Side-chain replacements in a minibinder against a bacterial thioesterase

The target was a bacterial thioesterase: MQRIKIDLPQKFLFSTEISVRVYDVNFAGHLSNDSILSMVHEARILFLKNWGYSEVDTEGAGIIMFDAAIQYKSQGYHGDVLVFDVTVDNFIKTGCDFFFKITNKSNGKEIARAKTGIAFFDYEVNKLISVPEKFKSLIESLKK

The starting binder had 89 residues: MLVEVPFPASDEREMLSLVRYLAAKLAGLPDPKAAFPYGGPIVALKLKDGVLTVTVVFEDGSSRKKSARYRDKDDLARKIARLVDELRS

Predicted structure:
């Protein structure tokens, strides 16, 4: 059986903090897997917002998430503050991957890693489109 | 008005659950649009003037679409599911 392994890029482009709320934990008091994916989505929105974008408007294109992978490392609990370090890599014609490193702020312990595959979509003509050139250029400039 | 779809659907059960969620959310909005992956293809939804249009965009870039009138959110959910099934077959 081959387990999911996520190799993180060396440089992260953005960091944000998200607190674990009581609604984010399961009955046993542990941060739930569904909540991690929801927080990853929020972190992607905040990343885009930092550059004046949104998931409905990134250089005029919409963003659709095609897949996600999560590698769990340790437990999170209600009241924890999680640091989400975000970067973008693996550009293809119509999309790219977002990478997330998730750590507990208080002790630095890694909670999880995530990768989400996204594609760019034109809602006016209902077509997948090429990654907007200005978006790709922005990402490449931030990596220098 | 674009409505964010948080997760793709990988099978019919997930698609039906997502469609029920979307129908409730879309029915109260002006001219809403949404799209989500379903397996490989993308399902795109548009509501305007009481008419639902469903477009299925296949991996090769081709697409098929159908429209239907709907009365309420429950009818909308059923129409979305039916048209998706017809367009993918």
């Amino acid at each position: 059986m081959q387990r999911i392994k996520i190799d993180l890029p060396q440089k992260f482009l953005f960091s944000t903090e998200i607190s674990v709320r009581v609604y984010d934990v399961n009955f046993a008091g542990h941060l739930s897997n569904d909540s991690i994916l929801s927080m990853v989505h929020e972190a992607r929105i905040l990343f885009l917002k930092n550059w004046g974008y949104s998931e409905v408007d990134t250089e005029g294109a919409g963003i659709i998430m095609f897949d996600a992978a999560i590698q769990y490392k340790s437990q999170g609990y209600h009241g924890d503050v999680l640091v989400f370090d975000v970067t973008v890599d693996n550009f293809i014609k119509t999309g790219c991957d977002f990478f997330f490193k998730i750590t507990n702020k208080s002790n630095g312990k890694e909670i999880a890693r995530a990768k989400t595959g996204i594609a760019f979509f034109d809602y006016e003509v209902n077509k997948l489109i090429s990654v907007p050139e200005k978006f790709k250029s922005l990402i490449e400039s931030l990596k220098k | 008005m674009l409505v964010e779809v948080p997760f793709p659907a990988s099978d019919e059960r997930e698609m039906l659950s997502l469609v029920r969620y979307l129908a409730a959310k879309l029915a109260g909005l002006p001219d809403p649009k949404a799209a989500f992956p379903y397996g490989g293809p993308i399902v795109a939804l548009k509501l305007k003037d009481g008419v639902l249009t469903v477009t299925v965009v296949f991996e090769d870039g081709s697409s098929r679409k159908k429209s239907a009138r709907y009365r309420d959110k429950d009818d909308l959910a059923r129409k979305i599911a039916r048209l998706v099934d017809e367009l993918r077959s």

At the site, three binder strands lay against the target's Ile64, Phe66, Phe121, Tyr123, Asn126 and Leu128, while the binder's N-terminal loop reached target Leu37 and Val56. All structures and binding outcomes here were computed by a prediction model, not measured. Each mutant was compared with the best design so far, which I'll call the template.

1. The binder bearing Thr55Leu was predicted to stick far worse than the template. On the binder's third strand, threonine had rested against target Asn126 and hydrogen-bonded to it. The mutant could not be placed reliably, perhaps because leucine was too bulky and nonpolar for a spot beside that amide.

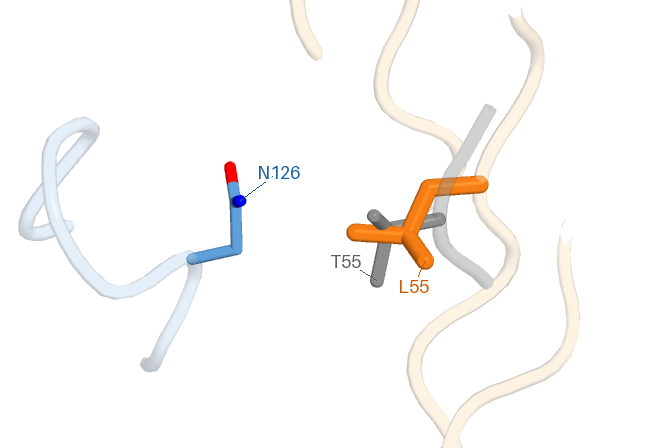
Thr55Leu beside target Asn126, with the old side chain gray, the new one orange and the target blue. Dashes in these pictures mark polar contacts in a single prediction; the text goes by what most predictions agree on, which may be fewer bonds.

2. The Ala35Leu+Gly40Ser form performed far worse in the prediction, with no dependable binding position. On the first strand, Ala35 had nestled against target Phe121 and Tyr123, while Gly40, in a loop, had grazed target Phe66. Leucine may have crowded the aromatic rings, but neither replacement was tested alone.

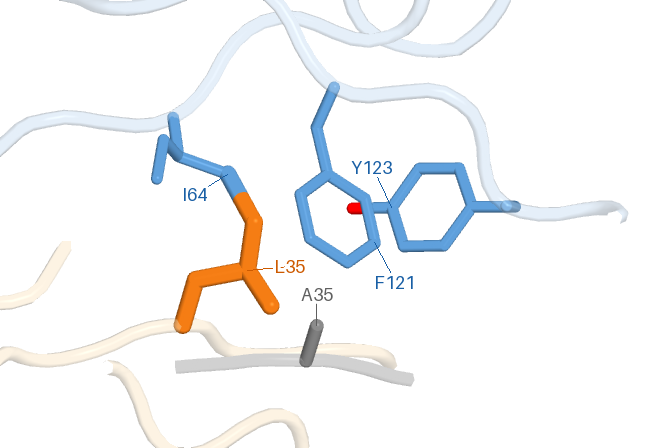
Ala35Leu with target Ile64, Phe121 and Tyr123.

3. The model suggested that Leu26Phe+Pro37Gly left affinity higher, and this became the template. Helix position 26 made no lasting target contact either way. On the first strand, Pro37 had pressed against target Ile64 and Phe66, whereas glycine only brushed that stretch. Binder Pro8 gained contact with target Met65. Removing the proline ring freed a backbone NH and may have let the strand settle, though Phe26 could also have contributed.

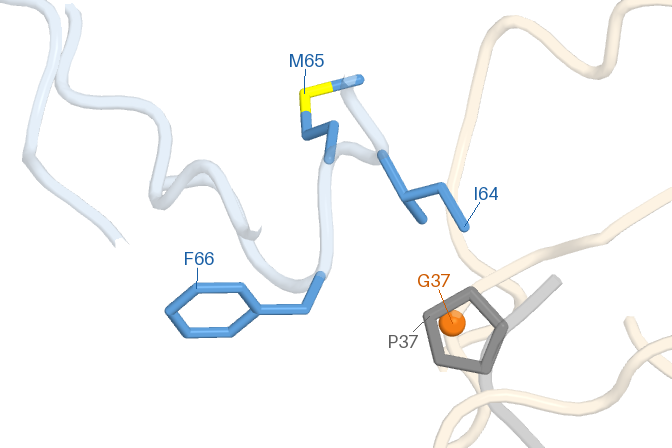
Pro37Gly with target Ile64, Met65 and Phe66.

4. Carrying Lys46Asp, the modelled complex appeared more stable, and the replacement was kept. Lysine, on the second strand, had found no consistent partner on the target. The shorter aspartate hydrogen-bonded to target Asn126, a plausible source of the gain. Binder Lys33 also traded its salt bridge with target Glu124 for a hydrogen bond to the backbone of target Tyr123.

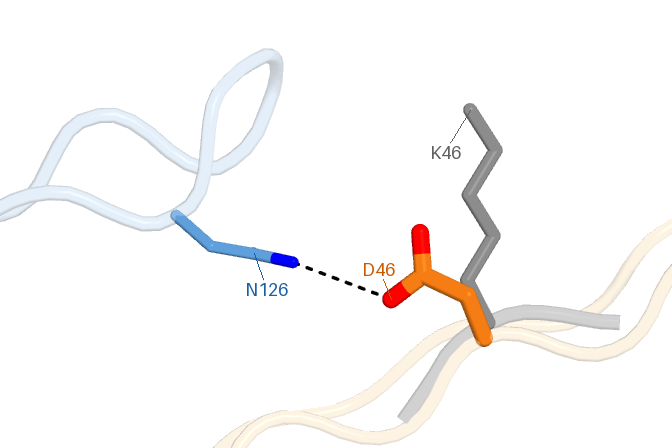
Lys46Asp beside target Asn126.

5. The predicted interaction with the Lys33Leu+Glu59Gly mutant suffered badly, and no trustworthy arrangement emerged. Leucine's side chain could not replace the hydrogen bond from first-strand Lys33 to target Tyr123. Glu59 had only skimmed target Leu128, but glycine might have loosened its loop, so the blame remained unassigned.

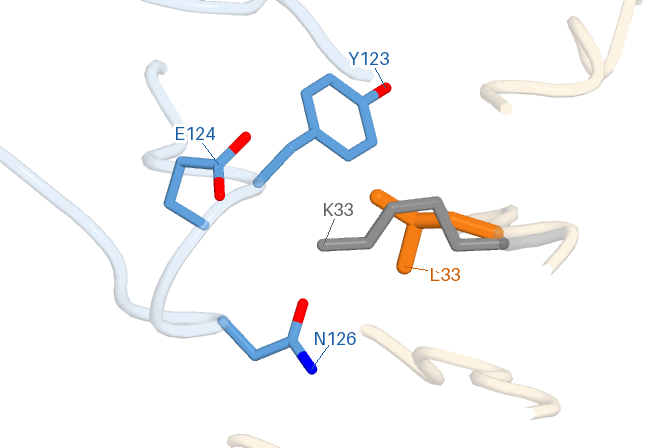
Lys33Leu laid onto the template's pose, with target Tyr123, Glu124 and Asn126.

6. Following Ile42Trp+Val57Leu, the target was expected to be bound far worse, and the binder's placement became uncertain. Second-strand Ile42 had sat against target Ile64 and Phe121, and third-strand Val57 against target Phe121 and Leu128. Both replacements stayed hydrophobic but added bulk, so one or both probably overfilled the space.

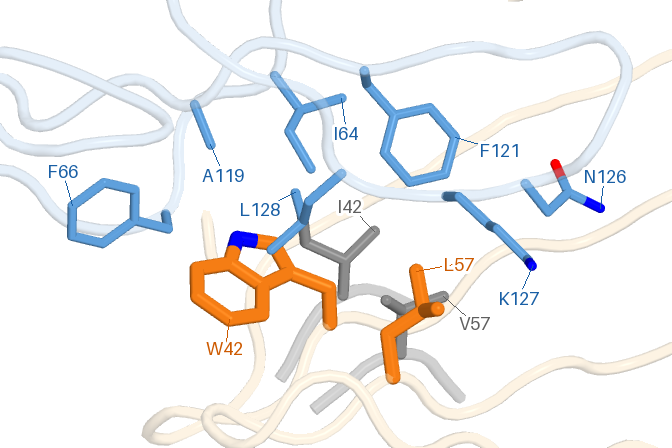
Ile42Trp+Val57Leu among target residues including Ile64, Phe66, Phe121 and Leu128.

7. The binder bearing Glu4Phe was predicted to stick about as well as the template, which stayed. Glutamate in the N-terminal loop had lain near the like charge of target Glu55. Phenylalanine removed that pairing and leaned on target Glu55 and Val56. The contacts did not explain why this brought no gain.

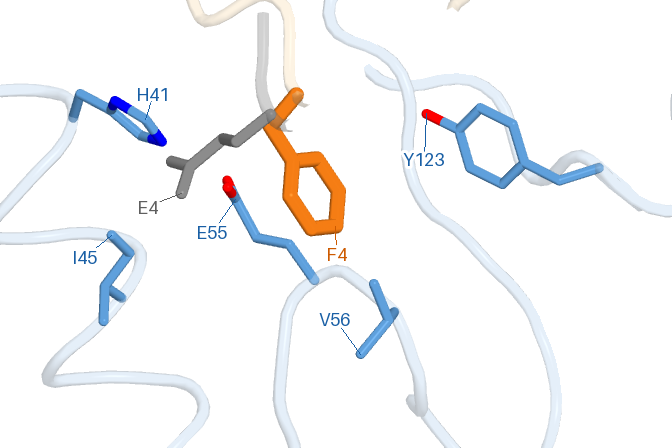
Glu4Phe with target His41, Ile45, Glu55, Val56 and Tyr123.

8. The Phe7Ile+Val57Ala form performed worse in the model. Loop residue Phe7 had covered target Leu37 and Ser38, whereas isoleucine met target Met65 instead. Alanine scarcely reached target Phe121 and Leu128, where valine had fitted closely. Thinner hydrophobic packing at either position could have accounted for the loss.

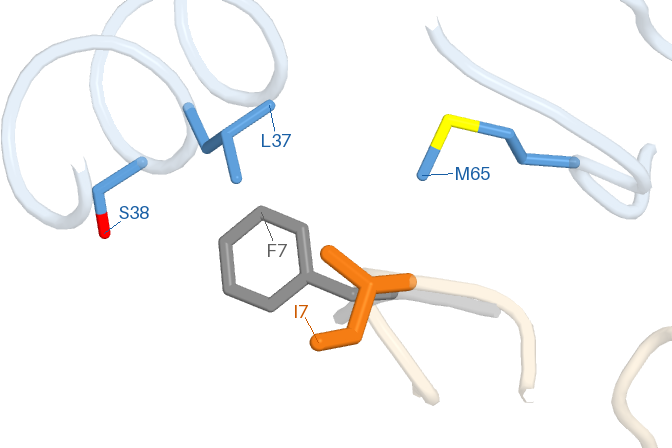
Phe7Ile with target Leu37, Ser38 and Met65.

9. The model suggested that Leu2Ile left affinity about where it was, so the template stood. Both isomers lay against target Val56 and Tyr123, and this loop position seemed indifferent to where the side chain branched.

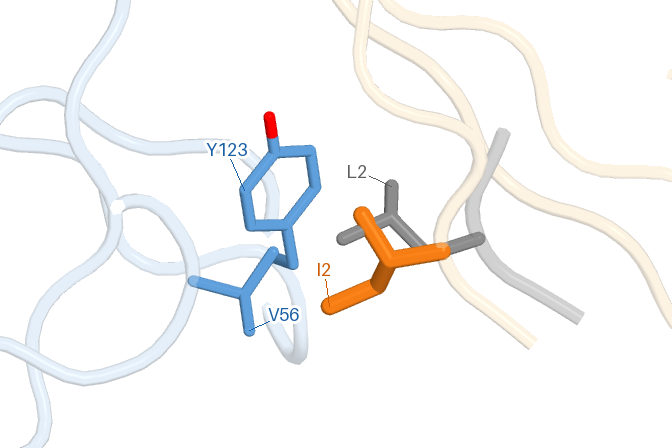
Leu2Ile with target Val56 and Tyr123.

10. Carrying Pro41Val, the computed complex appeared more stable, and this mutant became the template. Neither residue held a contact with the target, so the interface offered no explanation. Valine generally suits a strand better than proline does, and it may have steadied the second strand next to binder Ile42.

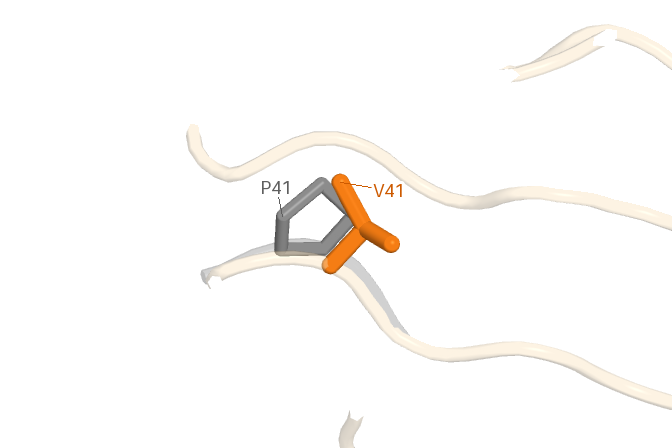
Pro41Val, with no target residue near enough to draw.

11. The predicted interaction with the Leu2Ile+Glu4Pro mutant benefited, and both replacements were carried forward. Ile2 stayed against target Val56 and Tyr123. Pro4 made no lasting contact, but removed the negative charge near target Glu55. Elsewhere, binder Gly37 gained a backbone-to-backbone hydrogen bond with target Met65. Since Leu2Ile and Glu4Phe had each been neutral on an earlier template, stiffening of the loop by proline seemed a likelier cause than charge removal alone.

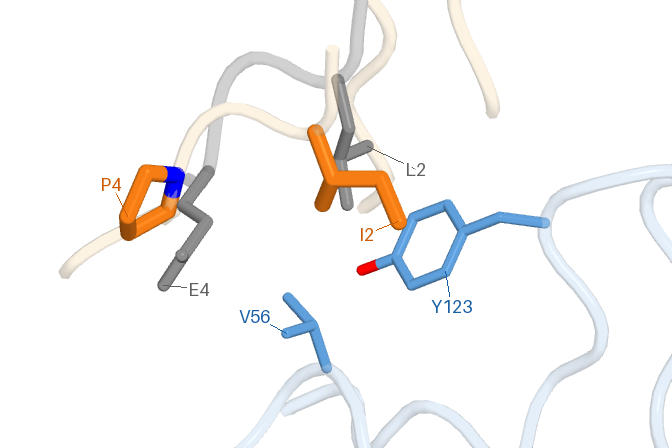
Leu2Ile+Glu4Pro with target Val56 and Tyr123.

12. Following Val5Leu+Phe36Val, the target was expected to be bound less well. Loop position 5 grazed target His41 before and after, adding a light touch on Met65. First-strand position 36 lost its faint contact with target Ile64. Such marginal changes did not explain the decline.

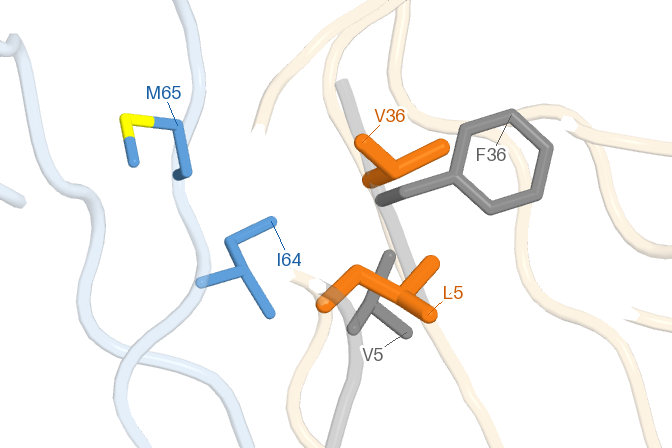
Val5Leu+Phe36Val with target Ile64 and Met65.

13. The binder bearing Lys33Tyr was predicted to stick worse than the template. Tyrosine lay against target Tyr123 and hydrogen-bonded to target Asn126, but gave up lysine's bond to the Tyr123 backbone. Binder Ala35 also came away from target Phe121 and Tyr123, and binder Ala44 from Phe121. The ring apparently made its contacts at its neighbours' expense.

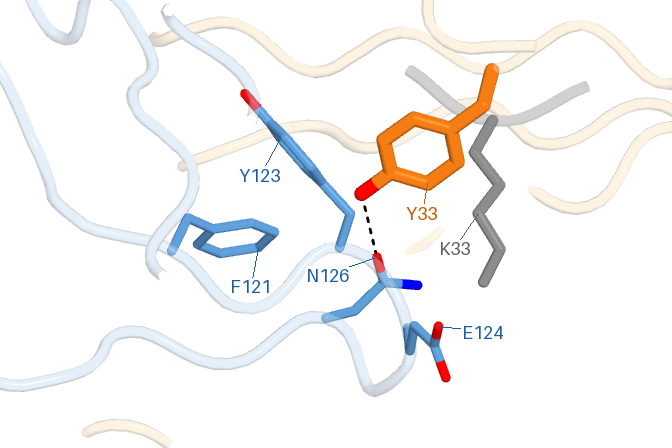
Lys33Tyr with target Phe121, Tyr123, Glu124 and Asn126.

14. The Phe58Leu form performed roughly on a par with the template in the prediction, and was not kept. On the third strand, phenylalanine had only brushed target Leu128, and leucine made no persistent contact, so there was probably little to lose.

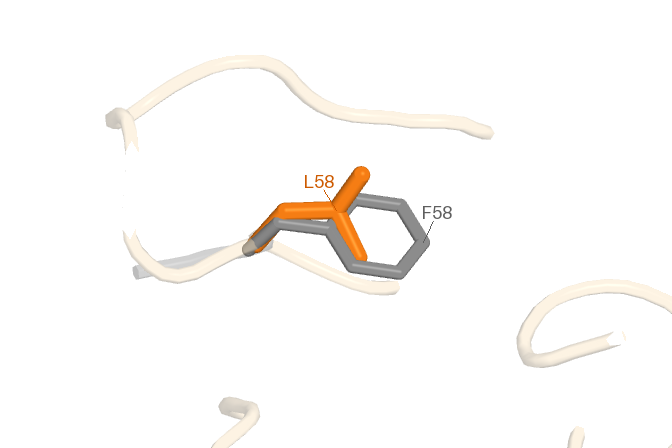
Phe58Leu, with no target residue close enough to show.

15. The model suggested that Phe7Lys left affinity essentially unchanged, and the template remained. By now Phe7 touched target Leu37 and Met65 only lightly. Lysine lay along Leu37 and formed a salt bridge with target Asp34, whose value may have been offset by the cost of drawing both charges away from water.

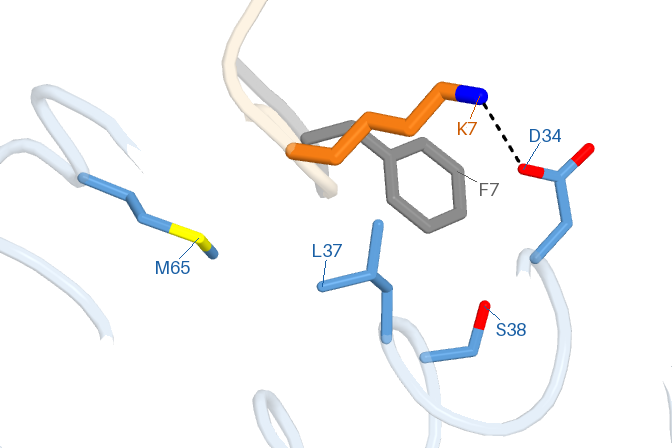
Phe7Lys with target Asp34, Leu37, Ser38 and Met65.

16. Carrying Ala34Arg, the modelled complex appeared far less stable. First-strand alanine had hardly met target Tyr123, and arginine hydrogen-bonded to it. However, binder Gly37 lost its backbone bond to target Met65, while binder Pro8 and Ala44 parted from target Ala68 and Phe121, respectively. Accommodating the long side chain probably shifted the binder.

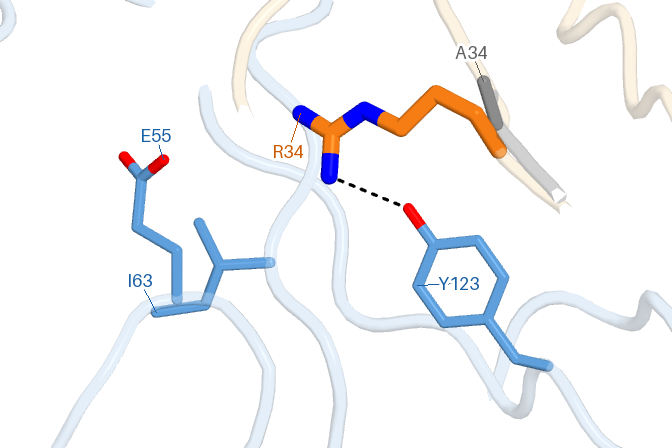
Ala34Arg with target Glu55, Ile63 and Tyr123.

The best design was mutant 11, carrying Leu2Ile+Glu4Pro+Leu26Phe+Pro37Gly+Pro41Val+Lys46Asp. It ranked far above the start, with a confidently predicted interface.

Its sequence was: MIVPVPFPASDEREMLSLVRYLAAKFAGLPDPKAAFGYGGVIVALDLKDGVLTVTVVFEDGSSRKKSARYRDKDDLARKIARLVDELRS

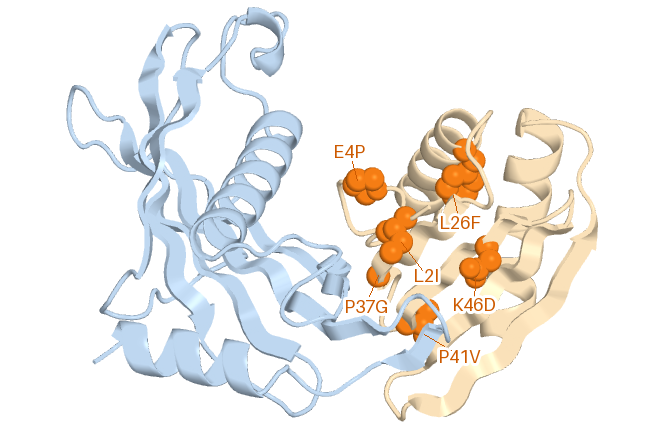
The whole final complex, with the target pale blue, the binder pale orange and side chains that differ from the start as orange spheres.

So what did this target want? The predictions favored compact hydrophobic side chains over target Ile64, Phe66, Phe121 and Leu128, supplied by binder Ala35, Ile42, Ala44 and Val57. From the binder's loop, Ile2 covered target Val56 and Tyr123, and Pro8 lay along target Met65 to Ala68. They also favored specific polar partners: binder Gly37 and Lys33 bonded to the target backbone at Met65 and Tyr123, and binder Asp46 and Thr55 sat beside target Asn126.

The better-ranked binders had proline at loop position 4 but not at strand positions 37 and 41, while positions 7 and 58 tolerated some change. The predictions argued against leucine at binder position 55, arginine at 34 and replacing Lys33. Less certainly, because those replacements came in pairs, they argued against enlarging 35 or 42 and resizing 57. A new contact was a poor trade when the surrounding packing and backbone bonds were lost with it.